Student: Which surface of the target, a bacterial MoaD/ThiS family protein, does this nanobody cover? Both chains are numbered sequentially, without an antibody numbering scheme.

Target: MASTLLIPTALRAFTDGQGKVTLEGHTVGQLVAALAARYPDIQPHLYDDAGALRSFINLYVGEHNIKTTGGLETPVSDGAEVLLVPAIAGGVGKAI

Starting binder: ELQLVESGGGLVQAGGSLTVSCAASGRTSSIKDMGWSRQAPGKERELVAVIYWDDRTLYADTVKGRFTISRDNAKNTLYLQMNSLKPEDTAMYYCAASLKDDGSYLYWGQGTQVTVSG

Modelled complex:
């Protein structure tokens, strides 16, 4: 039931300085929504005005970008770690 | 369709200041979020700053307090004002943008070189 979101340094000002946040959810989308509910000030950095995930956000479960595993519906197992990474780092957007 | 062209890079002494610009053309009415990243030789591209559609900003910790991102929507131009430059800021600086109708795709410029001599 509980999984950990790993928070990039640039966003930790919005999670009370925490680099890891334990949240409940069965999918990546549910974990991200739970993060935004706990820390409302992070919400503008995760979601646009239409409620869609910002294009500047990548999410990984293990080594897999969720774009290849079902997007926000990507399932997470109990105790999983989900990595939140700015998309304009690492060059991932360039490959597409 | 959307094109991003950076300019304003150059050689600057440590402690100095420089402004780089990114001119957007083409589908500029569809632009949503914009940002700057940088890549030094042999390193991965890293986030520098983002400015969102609603003008909220986000900065990497390594540049907070020294760099300022801004944009002029009438000119479709993104700016990065860099103050108190350090040799560690030496990199190719890239402009990036997302579009309203396809937020999963990023457009990139070709980059402008900033070299900070110590």
């Amino acid at each position: 039931m509980a999984s950990t979101l790993l928070i990039p340094t640039a966003l930790r000002a919005f999670t009370d300085g925490q680099g890891k946040v334990t949240l409940e959810g069965h999918t990546v989308g549910q974990l991200v929504a739970a993060l935004a509910a706990r820390y409302p000030d992070i919400q503008p950095h995760l979601y646009d005005d239409a409620g869609a995930l910002r294009s500047f956000i990548n999410l990984y479960v293990g080594e897999h970008n969720i774009k290849t595993t079902g997007g926000l519906e990507t399932p997470v197992s109990d105790g999983a770690e989900v990595l939140l990474v700015p998309a304009i780092a690492g060059g991932v957007g360039k490959a597409i | 369709e959307l094109q991003l062209v950076e300019s304003g890079g150059g050689l600057v002494q440590a402690g100095g200041s420089l402004t780089v610009s990114c001119a957007a053309s083409g589908r500029t009415s569809s632009i949503k979020d914009m940002g700057w990243s940088r890549q030094a030789p042999g390193k991965e591209r890293e986030l520098v700053a983002v400015i969102y559609w609603d003008d909220r900003t986000l900065y990497a910790d390594t540049v907070k307090g020294r760099f300022t991102i801004s944009r002029d929507n009438a000119k479709n131009t993104l700016y990065l004002q860099m103050n108190s430059l350090k040799p560690e800021d030496t990199a190719m600086y890239y402009c990036a943008a997302s579009l309203k109708d396809d937020g999963s795709y990023l457009y990139w410029g070709q980059g402008t070189q900033v070299t900070v001599s110590g």

Tutor: It covers the target loop carrying Asp48, Arg54, Ser55 and Phe56, nearby helices, and the tail from Pro86 onward. All structures and binding outcomes here are computed, not measured. Residues belong to the binder unless we call them the target's.

Student: Asp33 forms a salt bridge with target Arg54 and touches target Phe56, while Leu106 lies against target Phe56 and Ala87. Is Asp33Tyr + Leu106Asn predicted to bind more strongly or more weakly than the start?

Tutor: Far more weakly, with no reliable pose. Losing a charge pair and nonpolar cover for target Phe56 may both hurt.

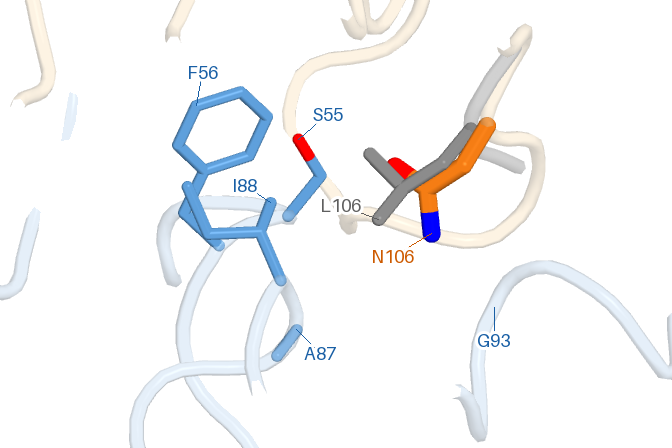
Leu106Asn is overlaid on the earlier pose near target Phe56 and Ala87, with the old side chain gray, the new orange and target residues blue. These views use one predicted model apiece and draw its polar contacts as dashes; only those that persist from model to model count as bonds in the text.

Student: Lys32 pairs with target Asp48. Is Lys32Asp + Leu106Ala, which also shortens that leucine, predicted to be the better binder?

Tutor: No, worse, and its placement is uncertain. Aspartate probably repels target Asp48, and alanine offers less hydrophobic surface.

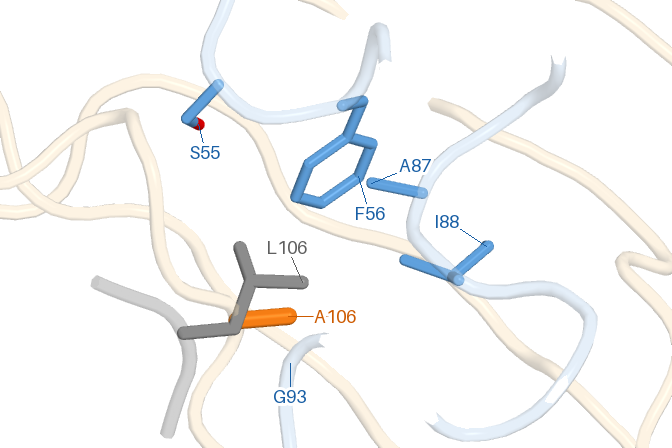
Leu106Ala is overlaid on the earlier pose near target Phe56 and Ala87.

Student: Ser29 has no lasting contact, while Tyr52 rests against target His45 and Arg54. Is Ser29Phe + Tyr52Glu favorable for binding?

Tutor: It is predicted to be unfavorable. No dependable pose emerges, perhaps because the tyrosine's packing is gone.

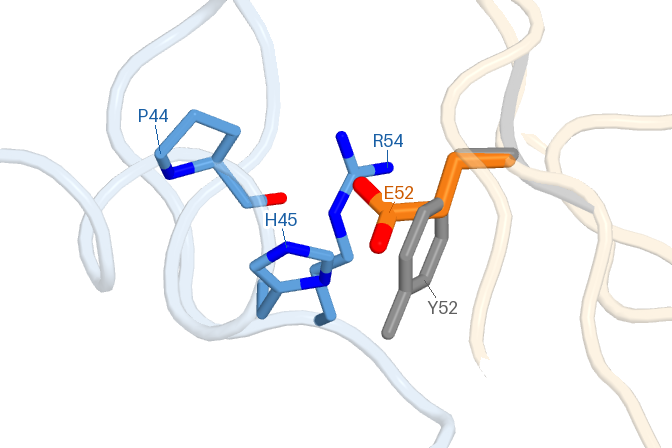
Tyr52Glu is overlaid on the earlier pose near target His45 and Arg54.

Student: Leu58 touches target Leu11, and Ser98 hydrogen-bonds to target Ser55. Is the binder improved by Leu58Ser + Ser98Asn?

Tutor: It appears not; predicted binding worsens and the pose is unresolved. Serine may be too small and polar for that patch, or asparagine too long for the hydrogen bond.

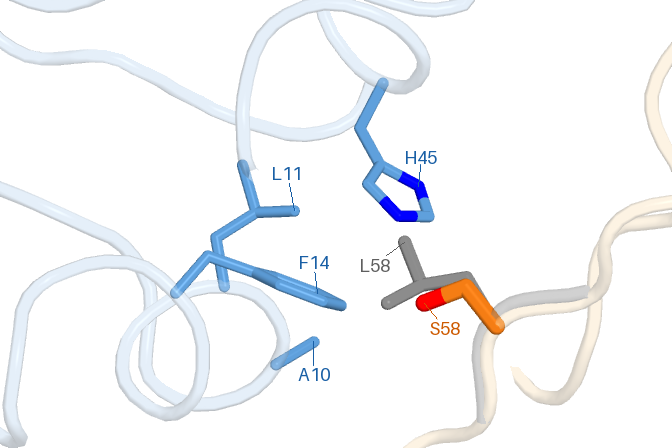
Leu58Ser is overlaid on the earlier pose near target Ala10 and Leu11.

Student: Tyr52Trp + Tyr105Phe enlarges the ring against target His45 and Arg54 and alters a tyrosine with no stable partner. Does affinity improve?

Tutor: No, predicted affinity drops, with no trustworthy pose. Position 52 may need tyrosine's particular shape or hydroxyl.

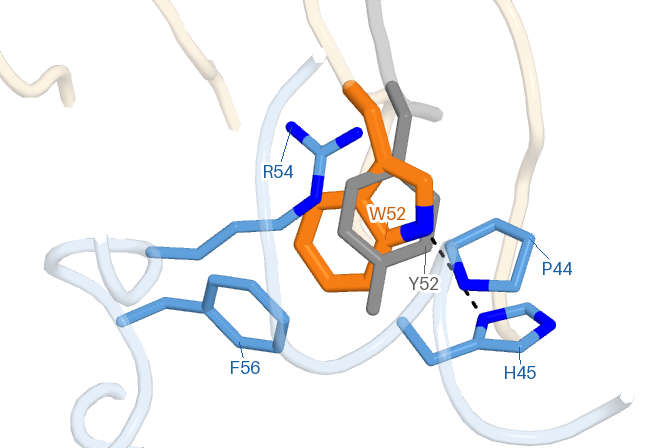
Tyr52Trp is shown near target His45 and Arg54.

Student: Trp53 grazes target Asp49 and Arg54, and Ser104 grazes target Lys67. Is Trp53Asp + Ser104Asp stronger or weaker than the start?

Tutor: Stronger in the prediction, so it becomes the best design so far. Asp53 forms a salt bridge with target Arg54, Asp104 brushes target Ser55 and Lys67, and Tyr52 gains a hydrogen bond to target His45. Acids plausibly suit these basic neighbors, though neither change is tested alone.

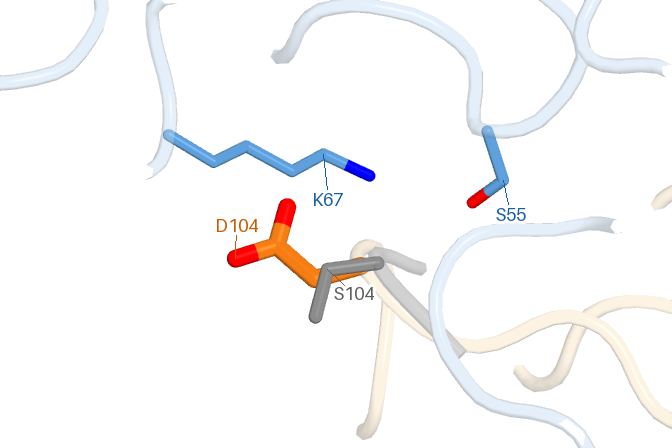
Ser104Asp is shown near target Ser55 and Lys67.

Student: Asp33 still meets target Arg54 and Phe56, Leu58 now contacts target Ala10, Leu11 and His45, and Tyr105 has no regular partner. Is Asp33Ile + Leu58Phe + Tyr105Leu predicted to be better?

Tutor: No, far worse, with no clear placement. Isoleucine cannot make aspartate's polar contacts, and phenylalanine may crowd its patch.

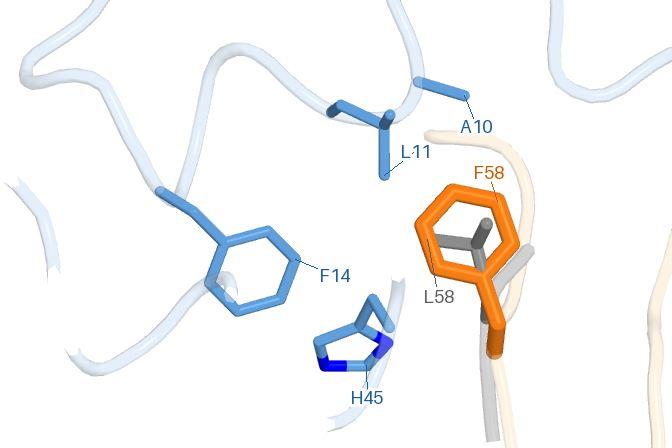
Leu58Phe is shown near target Ala10, Leu11 and His45.

Student: Ser29 still lacks a firm contact, and Tyr59 only skims target Ala10. Is Ser29Phe + Tyr59Phe favorable?

Tutor: Yes, it is predicted to be, and both changes are kept. Phe29 finds no steady partner and Phe59 still skims target Ala10, so the contacts do not explain the gain.

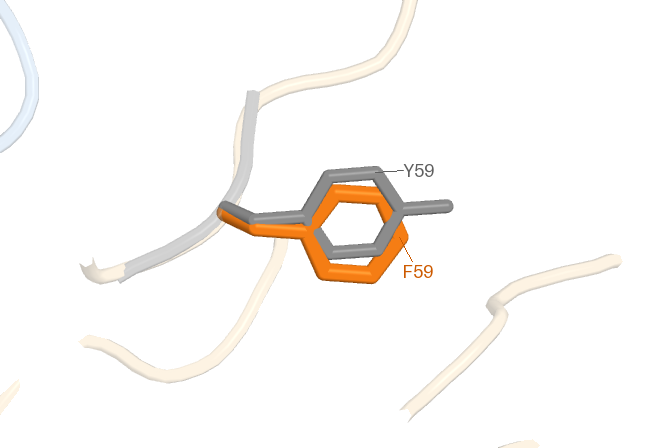
Tyr59Phe is shown with no target residue close enough to draw.

Student: Lys32 and Asp33 pair with target Asp48 and Arg54 respectively, while Tyr107 has no lasting contact. Does Lys32Asp + Asp33Gly + Tyr107Phe improve the binder?

Tutor: It appears not; computed binding worsens greatly, with no settled pose. Removing two complementary charges is the likely cause.

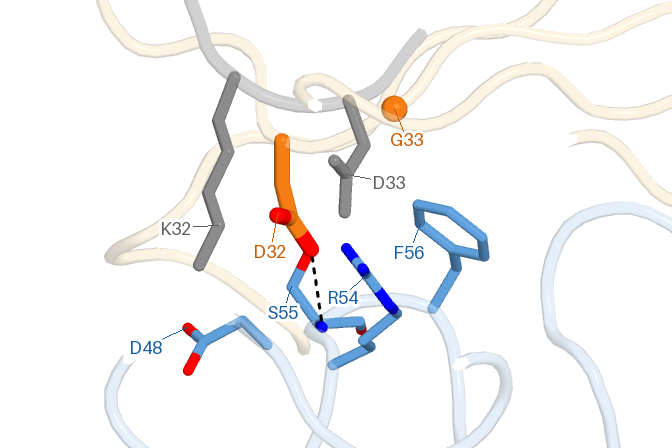
Lys32Asp + Asp33Gly is shown near target Asp48 and Arg54.

Student: Arg56 lies against target Pro44, the Gly103 backbone hydrogen-bonds to target Ser55, and Tyr105 now touches target Lys94. Does Arg56Leu + Gly103Pro + Tyr105Thr improve affinity?

Tutor: Yes, predicted affinity improves, and all three carry forward. Leu56 covers target Pro44 and His45, Pro103 brushes target Ser55, and Thr105 has no stable contact.

The pose also shifts. Asp33 trades its salt bridge for a hydrogen bond to target Ser55, Ser37 hydrogen-bonds to the backbone of target Ile88, and Arg45 bonds backbone to backbone with target Gly90. Lys32 loses its packing against target Asp48, as does Arg45 against target Ile88. Nonpolar cover and a better grip on the tail may outweigh those losses.

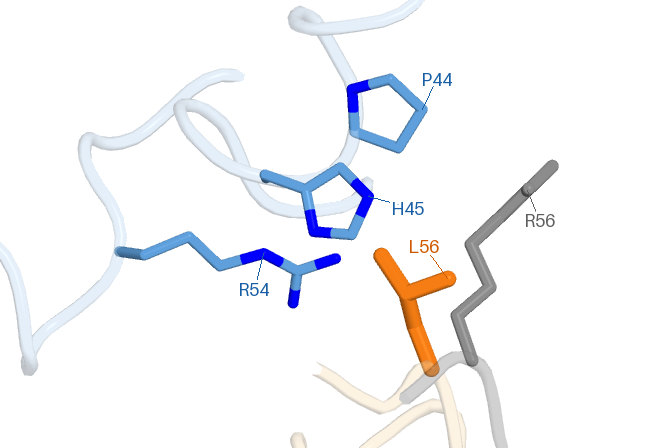
Arg56Leu is shown near target Pro44 and His45.

Student: Gly35 lightly touches target Phe56 and Ile88, and Ala97 just reaches target Phe56. Is Gly35Ile + Ala97Gly stronger or weaker than the best design so far?

Tutor: Far weaker, as modelled. Ile35 only grazes target Phe56 and Ala87, and Gly97 has no steady contact. The hydrogen bonds to target Ile88 and Gly90 vanish, along with a salt bridge between Asp104 and target Lys67. Bulk at 35 may disturb how the binder sits.

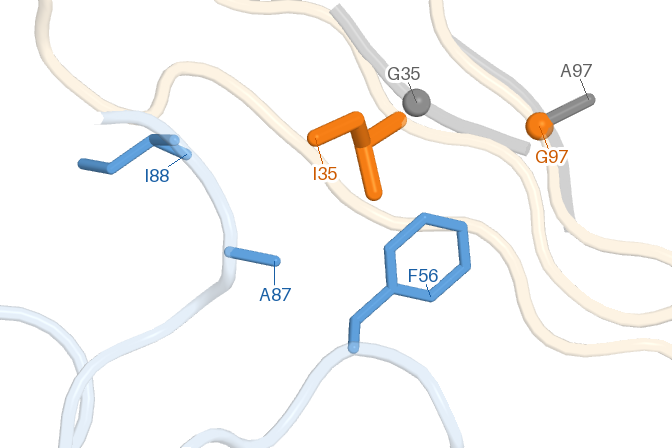
Gly35Ile + Ala97Gly is shown near target Phe56, Ala87 and Ile88.

Student: Thr57 skims target His45, and Asp104 has that salt bridge to target Lys67. Is Thr57Ala + Asp104Glu predicted to be the better candidate?

Tutor: No, worse. Ala57 still skims target His45, while Glu104 touches target Lys67 and makes a backbone hydrogen bond but no salt bridge. The longer side chain may misplace the charge.

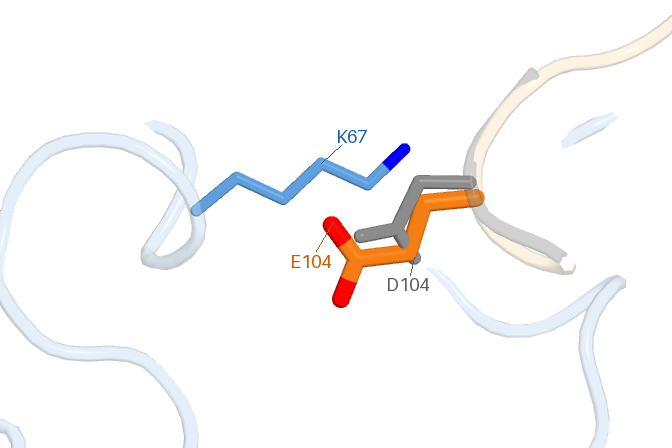
Asp104Glu is shown near target Lys67.

Student: Tyr52 leans on target Arg54, Thr57 skims target His45, and Pro103 brushes target Ser55. Is Tyr52Ala + Thr57Leu + Pro103Leu favorable?

Tutor: No, the prediction is strongly unfavorable. Ala52 hardly reaches target Arg54 and Phe56, and Leu57 adds no contact. Leu103 packs against target Ser55 and Ser37 against target Ile88, but Asp53 loses its salt bridge, Arg45 its bond to target Gly90, and Leu58 its packing against target His45. The tyrosine may support neighboring contacts.

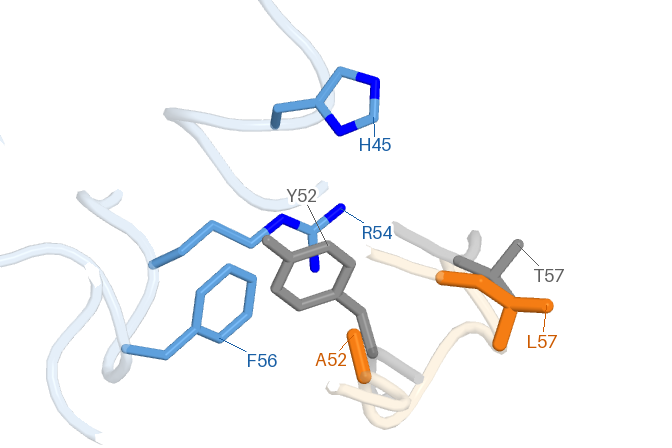
Tyr52Ala + Thr57Leu is shown near target His45, Arg54 and Phe56.

Student: Asp33 meets target Ser55 and Phe56, and Tyr52 meets target Arg54. Is the binder improved by Asp33Pro + Tyr52Asn?

Tutor: It appears not; predicted binding falls sharply, leaving the pose uncertain. Losing both a hydrogen bond and a ring probably matters.

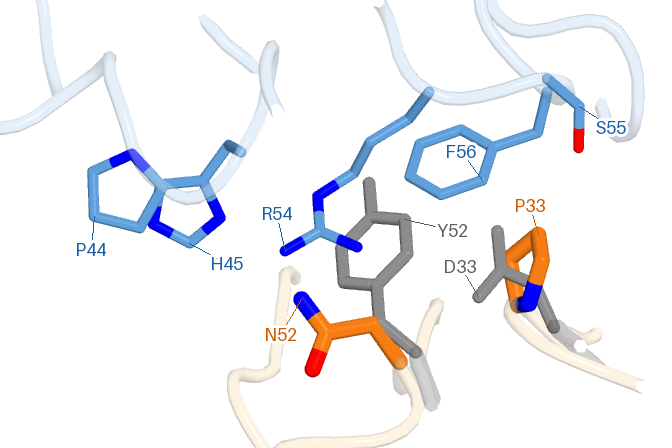
Asp33Pro + Tyr52Asn is shown near target Arg54, Ser55 and Phe56.

Student: Gly35 lightly touches target Phe56, and Val50 sits against it. Does Gly35Phe + Val50Asn improve affinity?

Tutor: No, computed affinity drops steeply. Both new residues contact target Phe56, but the binder shifts, Asp33 loses target Ser55 and Phe56, and Ser37 loses its bond to target Ile88. Crowding at 35 or polarity at 50 could be responsible.

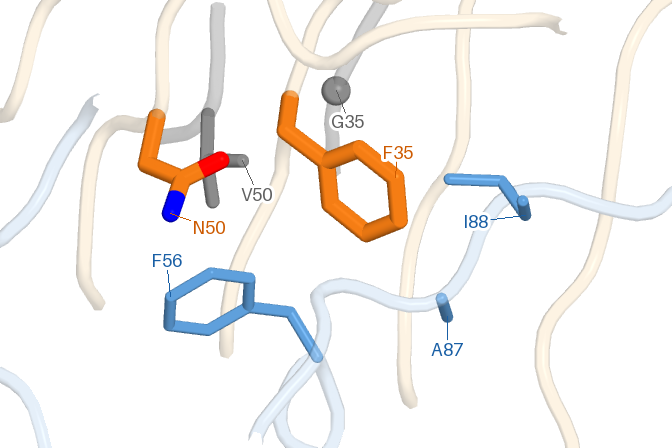
Gly35Phe + Val50Asn is shown near target Phe56 and Ile88.

Student: Met34 grazes target Phe56, and Tyr52 rests on target Arg54. Is Met34Phe + Tyr52Arg stronger or weaker than the best design so far?

Tutor: It is predicted far weaker, with no reliable pose. Placing a positive charge beside target Arg54 plausibly adds to the cost of losing tyrosine.

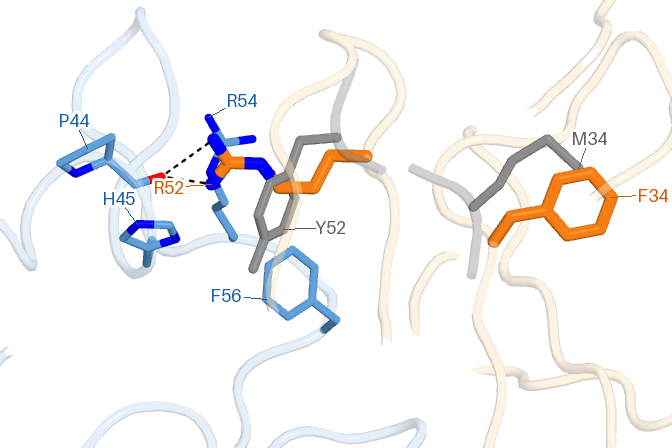
Met34Phe + Tyr52Arg is shown near target Arg54 and Phe56.

Student: Lys32 pairs with target Asp48, and Asp104 with target Lys67. Is Lys32Tyr + Asp104Tyr predicted to be better?

Tutor: No, far worse. Tyr32 hydrogen-bonds to target Asp48 and packs against it and target Ser55, while Tyr104 contacts target Lys67 and makes a backbone hydrogen bond. These neutral contacts apparently cannot replace two salt bridges.

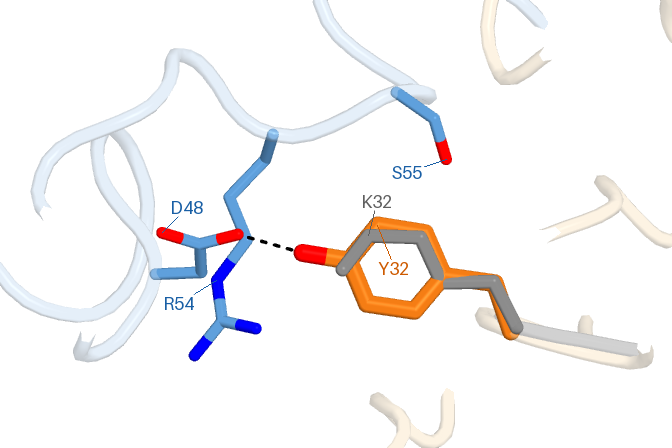
Lys32Tyr is shown near target Asp48 and Ser55.

Student: Lys32Leu + Pro103Gly + Leu106Ala alters the partner of target Asp48, a light contact with target Ser55, and the cover on target Phe56 and Ala87. Is it favorable?

Tutor: No, it is predicted to be very unfavorable, and its placement is unclear. Lost charge pairing and reduced packing are both plausible causes.

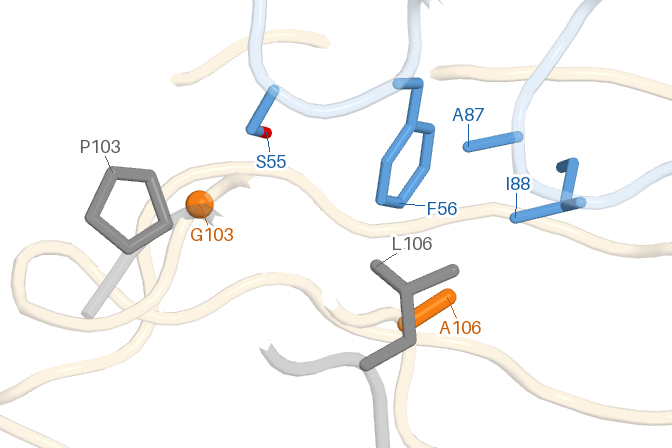
Pro103Gly + Leu106Ala is overlaid on the earlier pose near target Ser55, Phe56 and Ala87.

Student: Met34 grazes target Phe56, and Asp104 pairs with target Lys67. Does Met34Trp + Asp104Gln improve the binder?

Tutor: It appears not; modelled binding worsens. Trp34 still only grazes target Phe56, Gln104 touches and hydrogen-bonds to target Lys67, and Ala96 gains contact with target Ile88. The missing salt bridge may again be the cost.

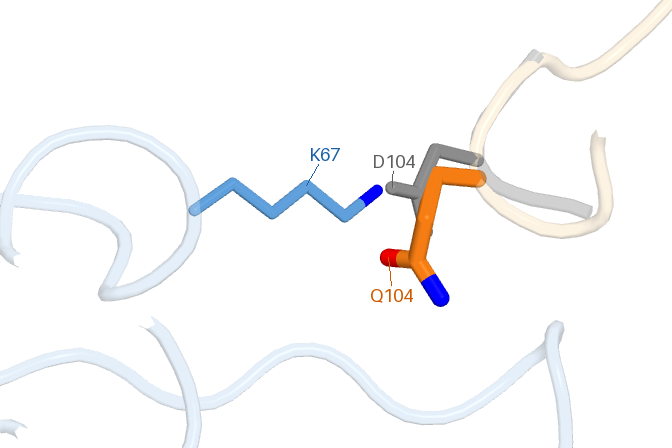
Asp104Gln is shown near target Lys67.

Student: Which candidate is best overall?

Tutor: The one carrying Ser29Phe + Trp53Asp + Arg56Leu + Tyr59Phe + Gly103Pro + Ser104Asp + Tyr105Thr. It is predicted to bind far better than the start, with a confidently modelled interface.

Final binder: ELQLVESGGGLVQAGGSLTVSCAASGRTFSIKDMGWSRQAPGKERELVAVIYDDDLTLFADTVKGRFTISRDNAKNTLYLQMNSLKPEDTAMYYCAASLKDDPDTLYWGQGTQVTVSG

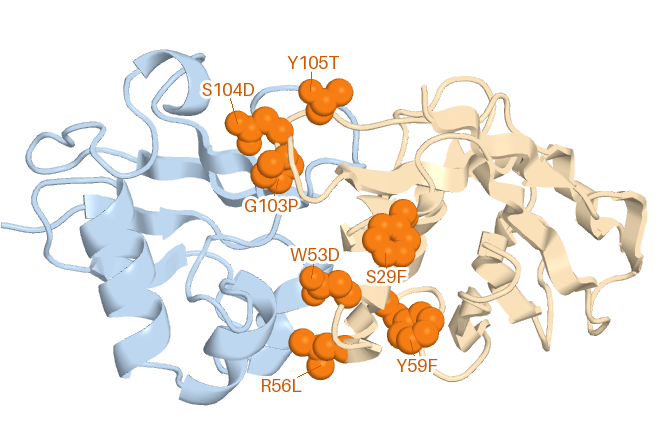
The final complex has the target in pale blue and the binder in pale orange, with changed side chains as orange spheres.

Student: What does this target want from a binder?

Tutor: The predictions favor matched charges around a hydrophobic center. Lys32 pairs with target Asp48, Asp53 and Asp54 with target Arg54, and Asp104 with target Lys67. Nonpolar Val50 and Leu106 cover target Phe56, Leu47 and Trp108 meet target Ile88, and Leu56 and Leu58 cover the target's helical patches. Tyr52 rests on target Arg54, short polar Asp33 and Ser98 hydrogen-bond to target Ser55, and framework residues Ser37, Glu44 and Arg45 hold the backbone of the target's tail.

Since the changes come in groups, each position's role is an inference. Still, the predictions argue against adding bulk at Gly35, replacing Lys32, Asp33, Tyr52 or Leu106, or exchanging Asp104 even for glutamate.